Nanobody variants against a HicA family toxin

The starting design is a 117-residue nanobody that sits across the strands and a helix of its target, a type II toxin-antitoxin system HicA family toxin from Bacillota. All structures and binding effects described here are computed, and none has been tested experimentally.

Target: MPHYEKLYRKMKNNPKDVRFEDLEKLMTRVGGFETLPGKGDHVVFVHPDTGVQITVDTRGKRKPLKRYIVNDCLKLFDELNPDFGKEE

Starting design: QLQLVESGGGLVQAGGSLRLSCTASGSNYNMGWFRQGPGKEREFVASISADGDDIYYVDSVKGRFTISRDNAKNTLYLQMNSLKSEDTAVYYCAAAEPSYISRYDHWGKGTRVTVSS

A model of the two together, with the target as the first chain:
């Protein structure tokens, strides 16, 4: 998990420069989410333990995600993983 | 107030099949099944989107359970095949308003499924 702490901090510090691949890694490998295909360019993150879902416009996966999408995903991540990424 | 009523629970032998139903008093909800085994926390089982296009199963039920819905009847189904003793639980129907962030905040009273060896 130390590898993903760097990814998390990068996203927190610069949410306007986050692409879907990086968000997906954090949300699925650490966050406890799984993915479903949504309509069009959308992907649904599902948290199996709680059933919470967030639908993400991937913007074709080549463009950076909208900042509010990144921030909302990180907010859910923090709620569901409260001990992750804490300062020393 | 959305109302959800489950039915179809019962006693079944391991390896058997059972079909659960949930009738909703409204439409246009993402729907899901949850279950709570004896002495366990409630766990997510499967979900289906309001239009029926997006379906998810947890790994422990993949290939054995099928979620479906009939929107003309506002009814959600769970077909359970190849049942195992660990599937014994109270099964709950749940609904979430379809939104950007979706949370299950409408719940039925549950229907009991007992799988005997």
């Amino acid at each position: 998990m130390p590898h993903y702490e760097k990814l998390y901090r990068k996203m927190k510090n610069n949410p306007k420069d986050v692409r879907f691949e990086d968000l997906e890694k954090l949300m699925t490998r650490v966050g406890g989410f799984e993915t479903l295909p949504g309509k069009g360019d959308h992907v649904v993150f599902v948290h199996p333990d709680t059933g919470v879902q967030i639908t993400v416009d991937t913007r074709g996966k080549r463009k950076p995600l909208k900042r509010y999408i990144v921030n909302d995903c990180l907010k859910l991540f923090d709620e569901l993983n409260p001990d992750f990424g804490k300062e020393e | 107030q959305l109302q959800l009523v489950e039915s179809g629970g019962g006693l079944v032998q391991a390896g058997g099949s059972l079909r659960l139903s949930c009738t909703a008093s409204g439409s246009n909800y993402n729907m899901g099944w949850f279950r709570q085994g004896p002495g366990k926390e409630r766990e997510f089982v499967a979900s289906i989107s309001a239009d029926g296009d997006d379906i998810y199963y947890v790994d422990s039920v993949k290939g054995r359970f099928t979620i479906s819905r009939d929107n003309a009847k506002n009814t959600l189904y769970l077909q359970m095949n190849s049942l195992k003793s660990e599937d014994t639980a109270v099964y709950y129907c749940a609904a979430a308003e379809p939104s950007y962030i979706s949370r299950y905040d409408h719940w039925g009273k549950g229907t009991r499924v007992t799988v005997s060896s």

Numbering is sequential along each chain, not by an antibody scheme. Binder Y100 and S102 pair backbone to backbone with a target strand, while binder F34, F44 and Y56 cover neighboring strands and a loop. Each round edits the incumbent, the best design so far.

Round 1. The edit is Y to H at position 104, where the tyrosine rests on target G51. The variant's predicted grip is looser than before. Its placement is uncertain, but a smaller, more polar ring may cover the glycine less well.

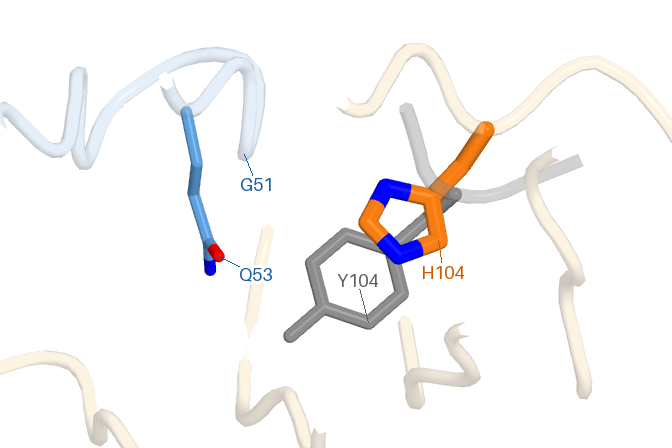
Y to H at position 104, with the old side chain gray, the new one orange, and target G51 and Q53 blue. These views use one predicted model apiece and draw its polar contacts as dashes; a bond that most other predictions lack is treated as absent in the text.

Round 2. Y to R at position 56 replaces a ring that lies on target L36 and V46 and hydrogen-bonds to E34. The model suggests greatly diminished binding and yields no reliable pose. Arginine could pair with E34, but probably cannot replace the ring's hydrophobic contact.

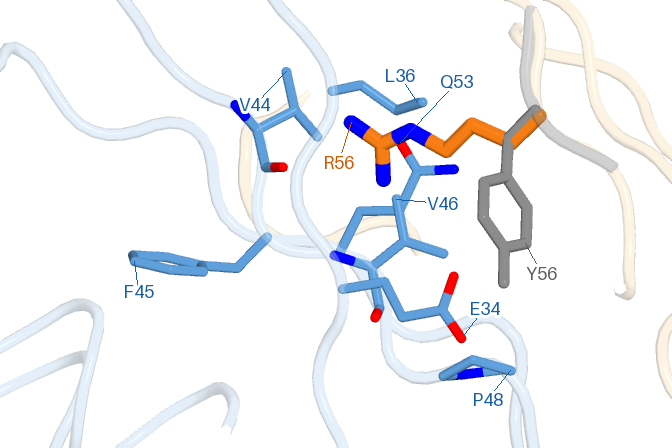
Y to R at position 56, overlaid on the incumbent's pose near target E34, L36 and V46.

Round 3. S to F at position 99 accompanies Y to S at position 104. S99 has no stable partner, and Y104 covers target G51. The pair is predicted to make a much looser binder. With no dependable pose, uncovering G51 is a plausible cause, though neither edit is isolated.

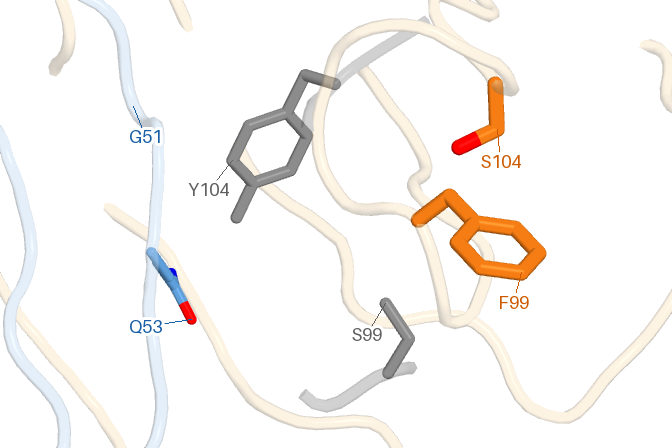
S to F at position 99 and Y to S at position 104, overlaid on the incumbent's pose near target G51 and Q53.

Round 4. Y to H at position 56 changes the ring that meets target E34, L36 and V46. The modeled grip is looser. H56 keeps L36 and hydrogen-bonds to the target P37 backbone, but loses E34 and V46, while contacts shift around target residues 48 to 51. The shorter ring probably cannot span the same site.

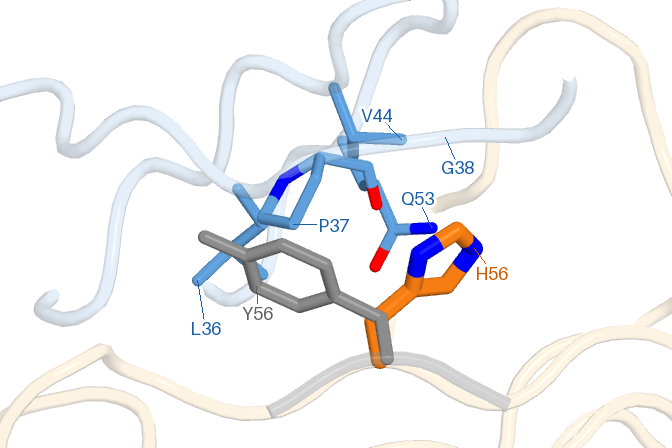
Y to H at position 56 near target L36, P37 and V44, with the incumbent overlaid on the new pose.

Round 5. Y to P at position 56 joins Y to F at position 100. Y56 meets target E34, L36 and V46, while Y100 lies against I54, T55, Y68 and D72 and hydrogen-bonds to D72. Binding is predicted to fall sharply. The pose is unresolved, and losing either tyrosine could contribute.

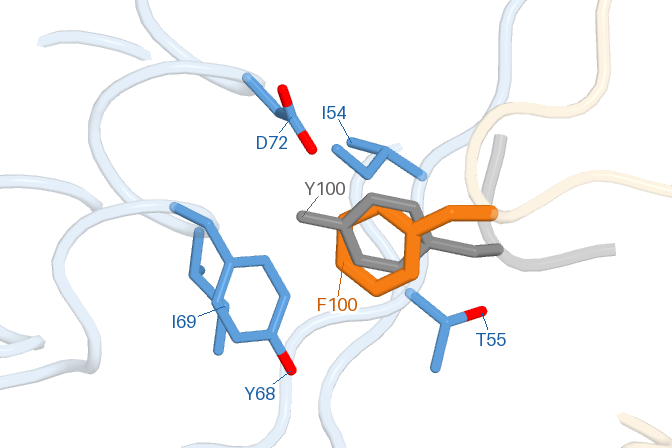
Y to F at position 100, with target I54, T55, Y68 and D72.

Round 6. Y to L at position 100 replaces the ring between target I54 and the helix bearing Y68 and D72. A looser binder is expected. Its contacts are uncertain, but leucine's inability to hydrogen-bond to D72 may matter.

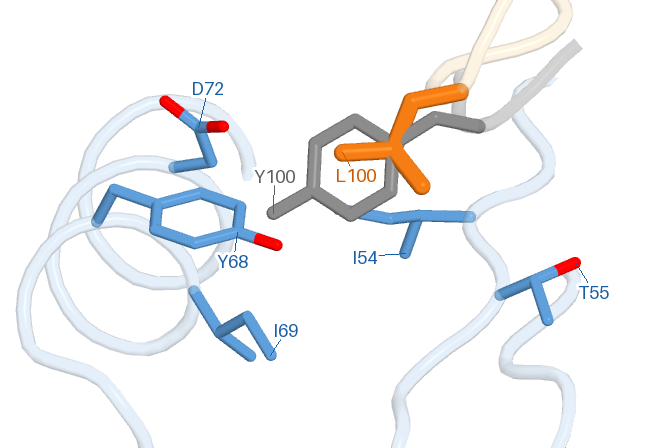
Y to L at position 100, with target I54, Y68 and D72.

Round 7. Y to F at position 100, now alone, keeps the ring without the hydroxyl facing target D72. The computed grip is far looser, and no clear pose emerges. This implicates the hydroxyl and could account for round 5, although the contacts do not explain why leucine costs less.

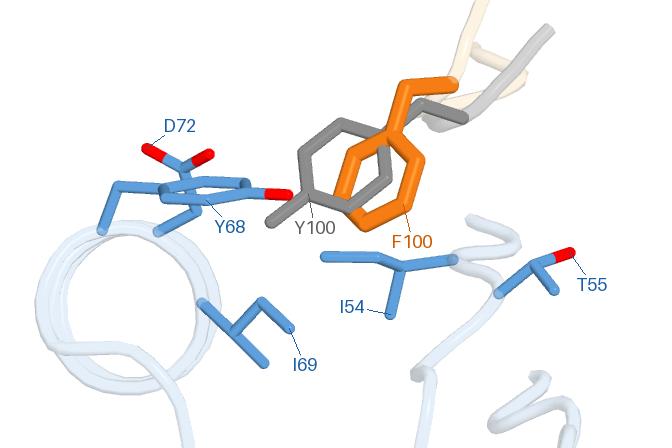
Y to F at position 100, beside target I54, Y68 and D72.

Round 8. Y to T at position 100 and Y to F at position 104 alter the residues at the target helix and at G51, respectively. The model indicates diminished binding and leaves the placement unsettled. Losing Y100 is a likely contributor, but the effect of F104 cannot be separated.

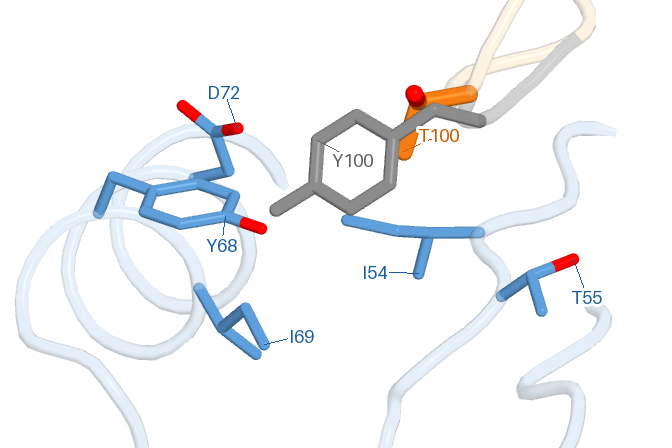
Y to T at position 100, with target I54, T55 and D72.

Round 9. D to E at position 51 lengthens an acidic residue with no persistent target contact. The binder is predicted to be neither tighter nor looser, so the starting design remains the incumbent. E51 also finds no partner, which probably explains the result.

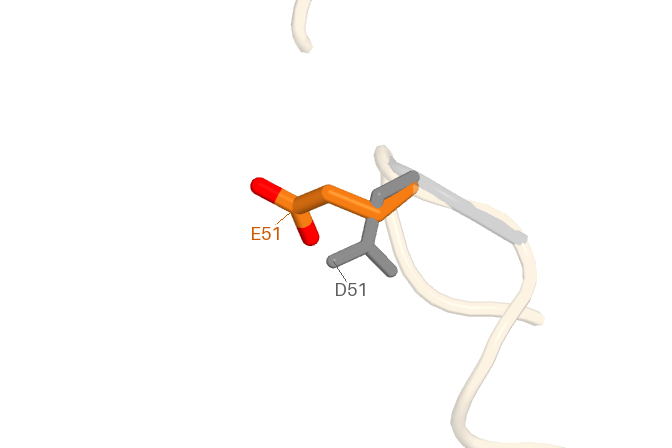
D to E at position 51, with the incumbent overlaid on the new pose and no target residue close enough to draw.

Round 10. D to L at position 54 replaces another aspartate without a stable partner. The predicted grip is far tighter, and the edit is carried forward. L54 settles against target L36 and V44, while binder Y100 loses its packing against D72. The gain may come from added contact, from removing a charge beside a hydrophobic patch, or both.

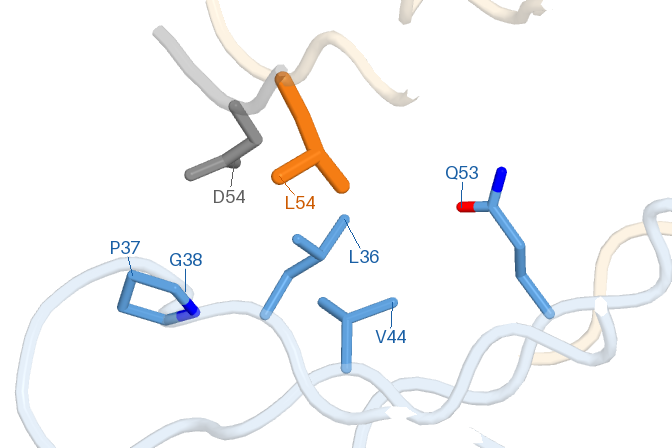
D to L at position 54, with target L36, P37 and V44.

Round 11. S to L at position 102 changes a residue whose backbone pairs with that of target Q53. The model points to enhanced binding, and this variant becomes the incumbent. L102 keeps the hydrogen bond and also leans on Q53, probably reinforcing the strand pairing.

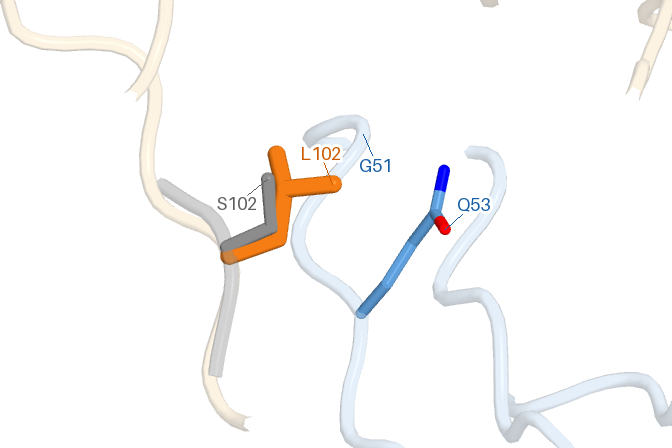
S to L at position 102, with target G51 and Q53.

Round 12. L to V at position 102 comes with R to I at position 103. L102 contacts target Q53, and R103 forms a salt bridge with target E79. The pair is predicted to make a tighter binder, and both edits are kept. V102 preserves the Q53 contacts, while I103 trades the salt bridge for target V52. Beta-branched residues may suit this extended backbone, but neither edit can be credited alone.

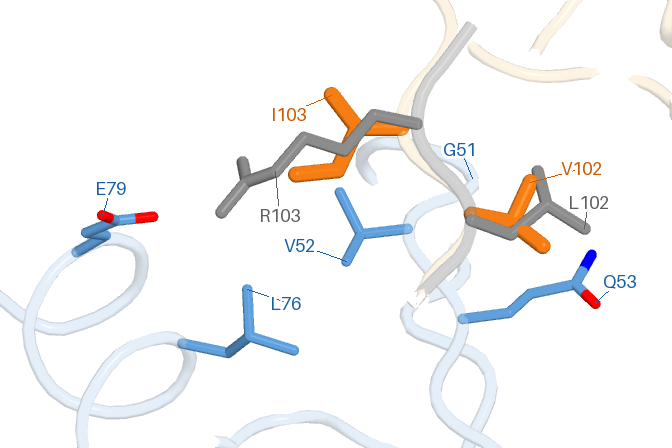
L to V at position 102 and R to I at position 103, with target V52, Q53 and E79.

Round 13. L to N at position 54 puts a neutral, polar residue where leucine meets target L36 and V44. The modeled grip is about the same, and L54 stays. N54 only grazes target L36, P37, V44 and Q53, suggesting that round 10 owes more to removing aspartate than to leucine's packing.

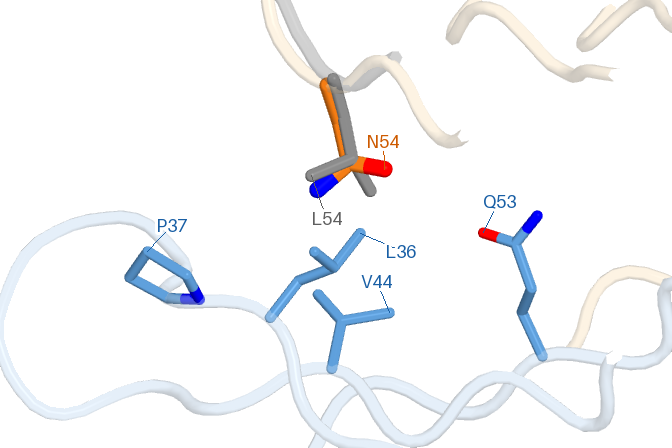
L to N at position 54, with target L36, P37, V44 and Q53.

Round 14. I to Y at position 101 enlarges a residue that touches target I54 and D72 in the incumbent. Binding is predicted to diminish. Y101 retains only I54, so the ring probably fits less well between strand and helix.

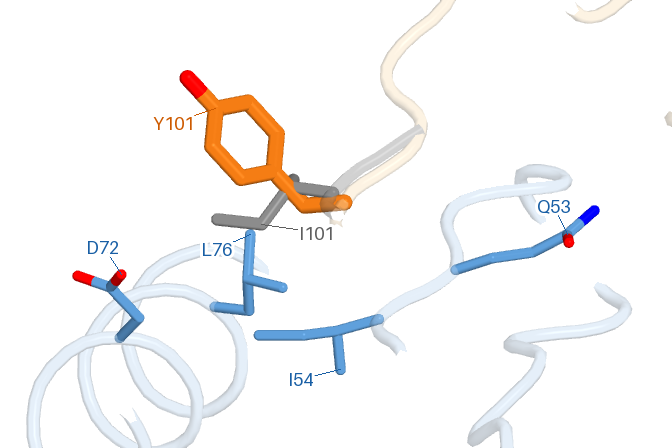
I to Y at position 101, with target I54, D72 and L76.

Round 15. Y to L at position 100 is paired with Y to T at position 104. Y100 now contacts target I54, Y68 and I69 and hydrogen-bonds to T55 and D72, while Y104 covers G51. A far looser binder is expected. Its pose is unclear, but earlier single edits suggest that both tyrosines matter.

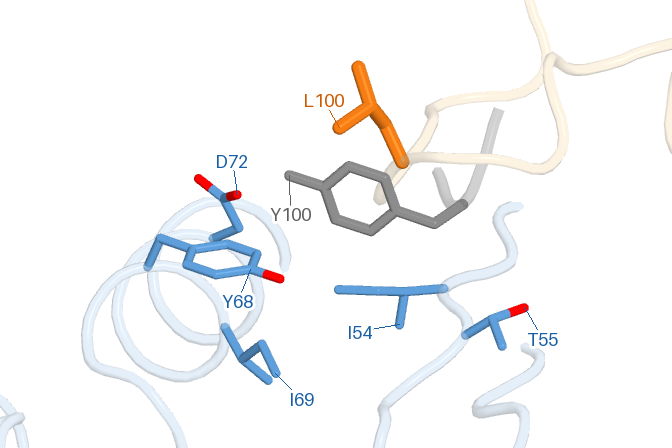
Y to L at position 100, with target I54, Y68, I69 and D72.

Round 16. Y to Q at position 100 and I to M at position 103 change the residues against the target helix and V52, respectively. The computed grip is looser. Q100 holds target I54 and T55 but loses Y68, I69 and D72. M103 keeps V52, and binder D53 gains contact with target K39. The lost helix contacts are the likelier cause, though the edits are not separated.

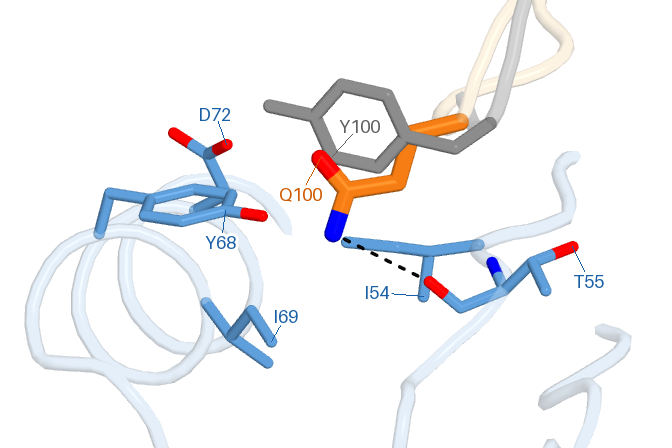
Y to Q at position 100, with target I54, T55, Y68 and D72.

Round 17. S to H at position 47 accompanies L to W at position 54. S47 hydrogen-bonds to target Q53, and L54 touches L36 and V44. The model suggests essentially no effect on binding, so the incumbent stands. H47 keeps the bond and adds packing, while W54 additionally reaches target V46 and hydrogen-bonds to the P37 backbone. The contacts do not explain the lack of gain.

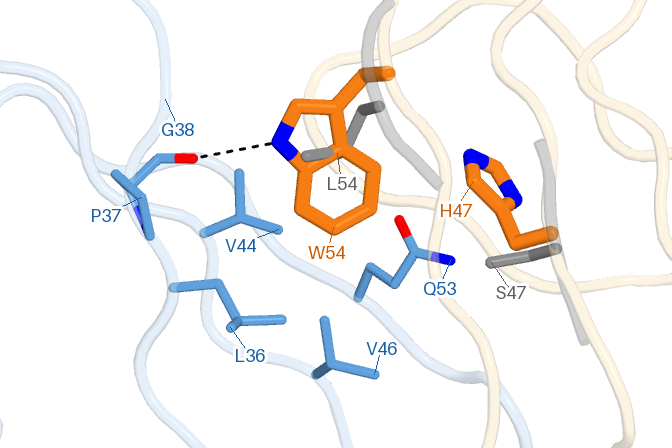
S to H at position 47 and L to W at position 54, with target L36, P37, V46 and Q53.

Round 18. Y to F at position 56 joins Y to V at position 100. Y56 spans target E34, L36, V46 and P48, and Y100 bridges strand and helix. The pair is predicted to make a looser binder. F56 keeps its packing without the E34 hydrogen bond, V100 retains only the backbone bond to T55, and binder V58 gains target P48. Losing Y100 probably contributes, but F56 may too.

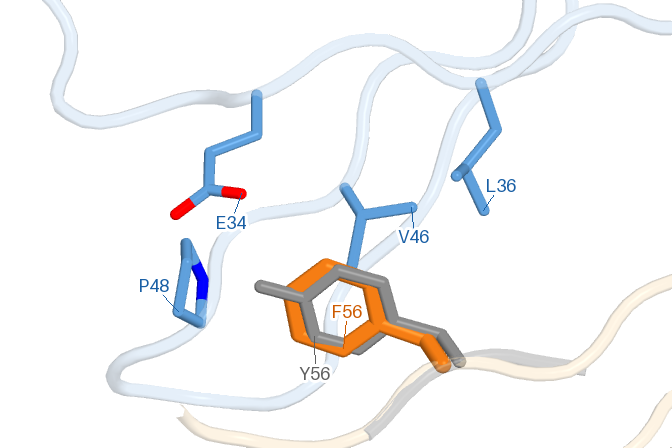
Y to F at position 56, with target E34, L36, V46 and P48.

The best design is that of round 12, carrying L54, V102 and I103. Its interface is modeled with confidence, and it is predicted to bind far more tightly than the start.

Final design: QLQLVESGGGLVQAGGSLRLSCTASGSNYNMGWFRQGPGKEREFVASISADGDLIYYVDSVKGRFTISRDNAKNTLYLQMNSLKSEDTAVYYCAAAEPSYIVIYDHWGKGTRVTVSS

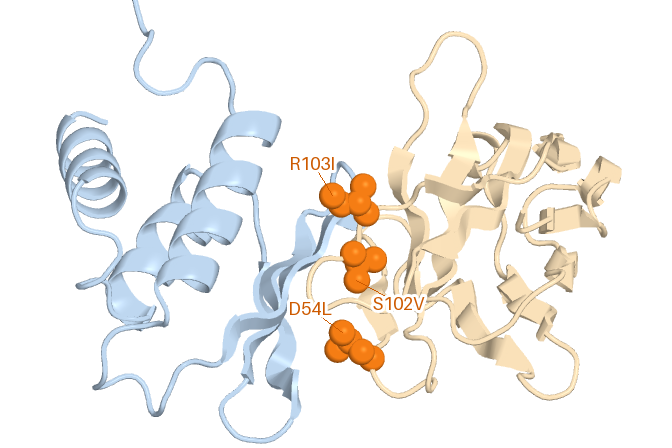
The final complex, with the target pale blue, the binder pale orange and side chains that differ from the start as orange spheres.

The predictions favor a binder whose backbone at positions 100 and 102 pairs with target T55 and Q53, supported by aliphatic side chains at 101 to 103. They favor tyrosine at 100 to reach the helix and D72, at 56 to cover L36 and V46 while bonding to E34, and at 104 to cover G51. Binder position 54 appears to prefer an uncharged residue, with latitude in size and polarity, and the salt bridge to target E79 appears dispensable. The predictions disfavor aspartate at 54, tyrosine at 101 and replacement of the tyrosines at 56, 100 and 104, including even phenylalanine at 100.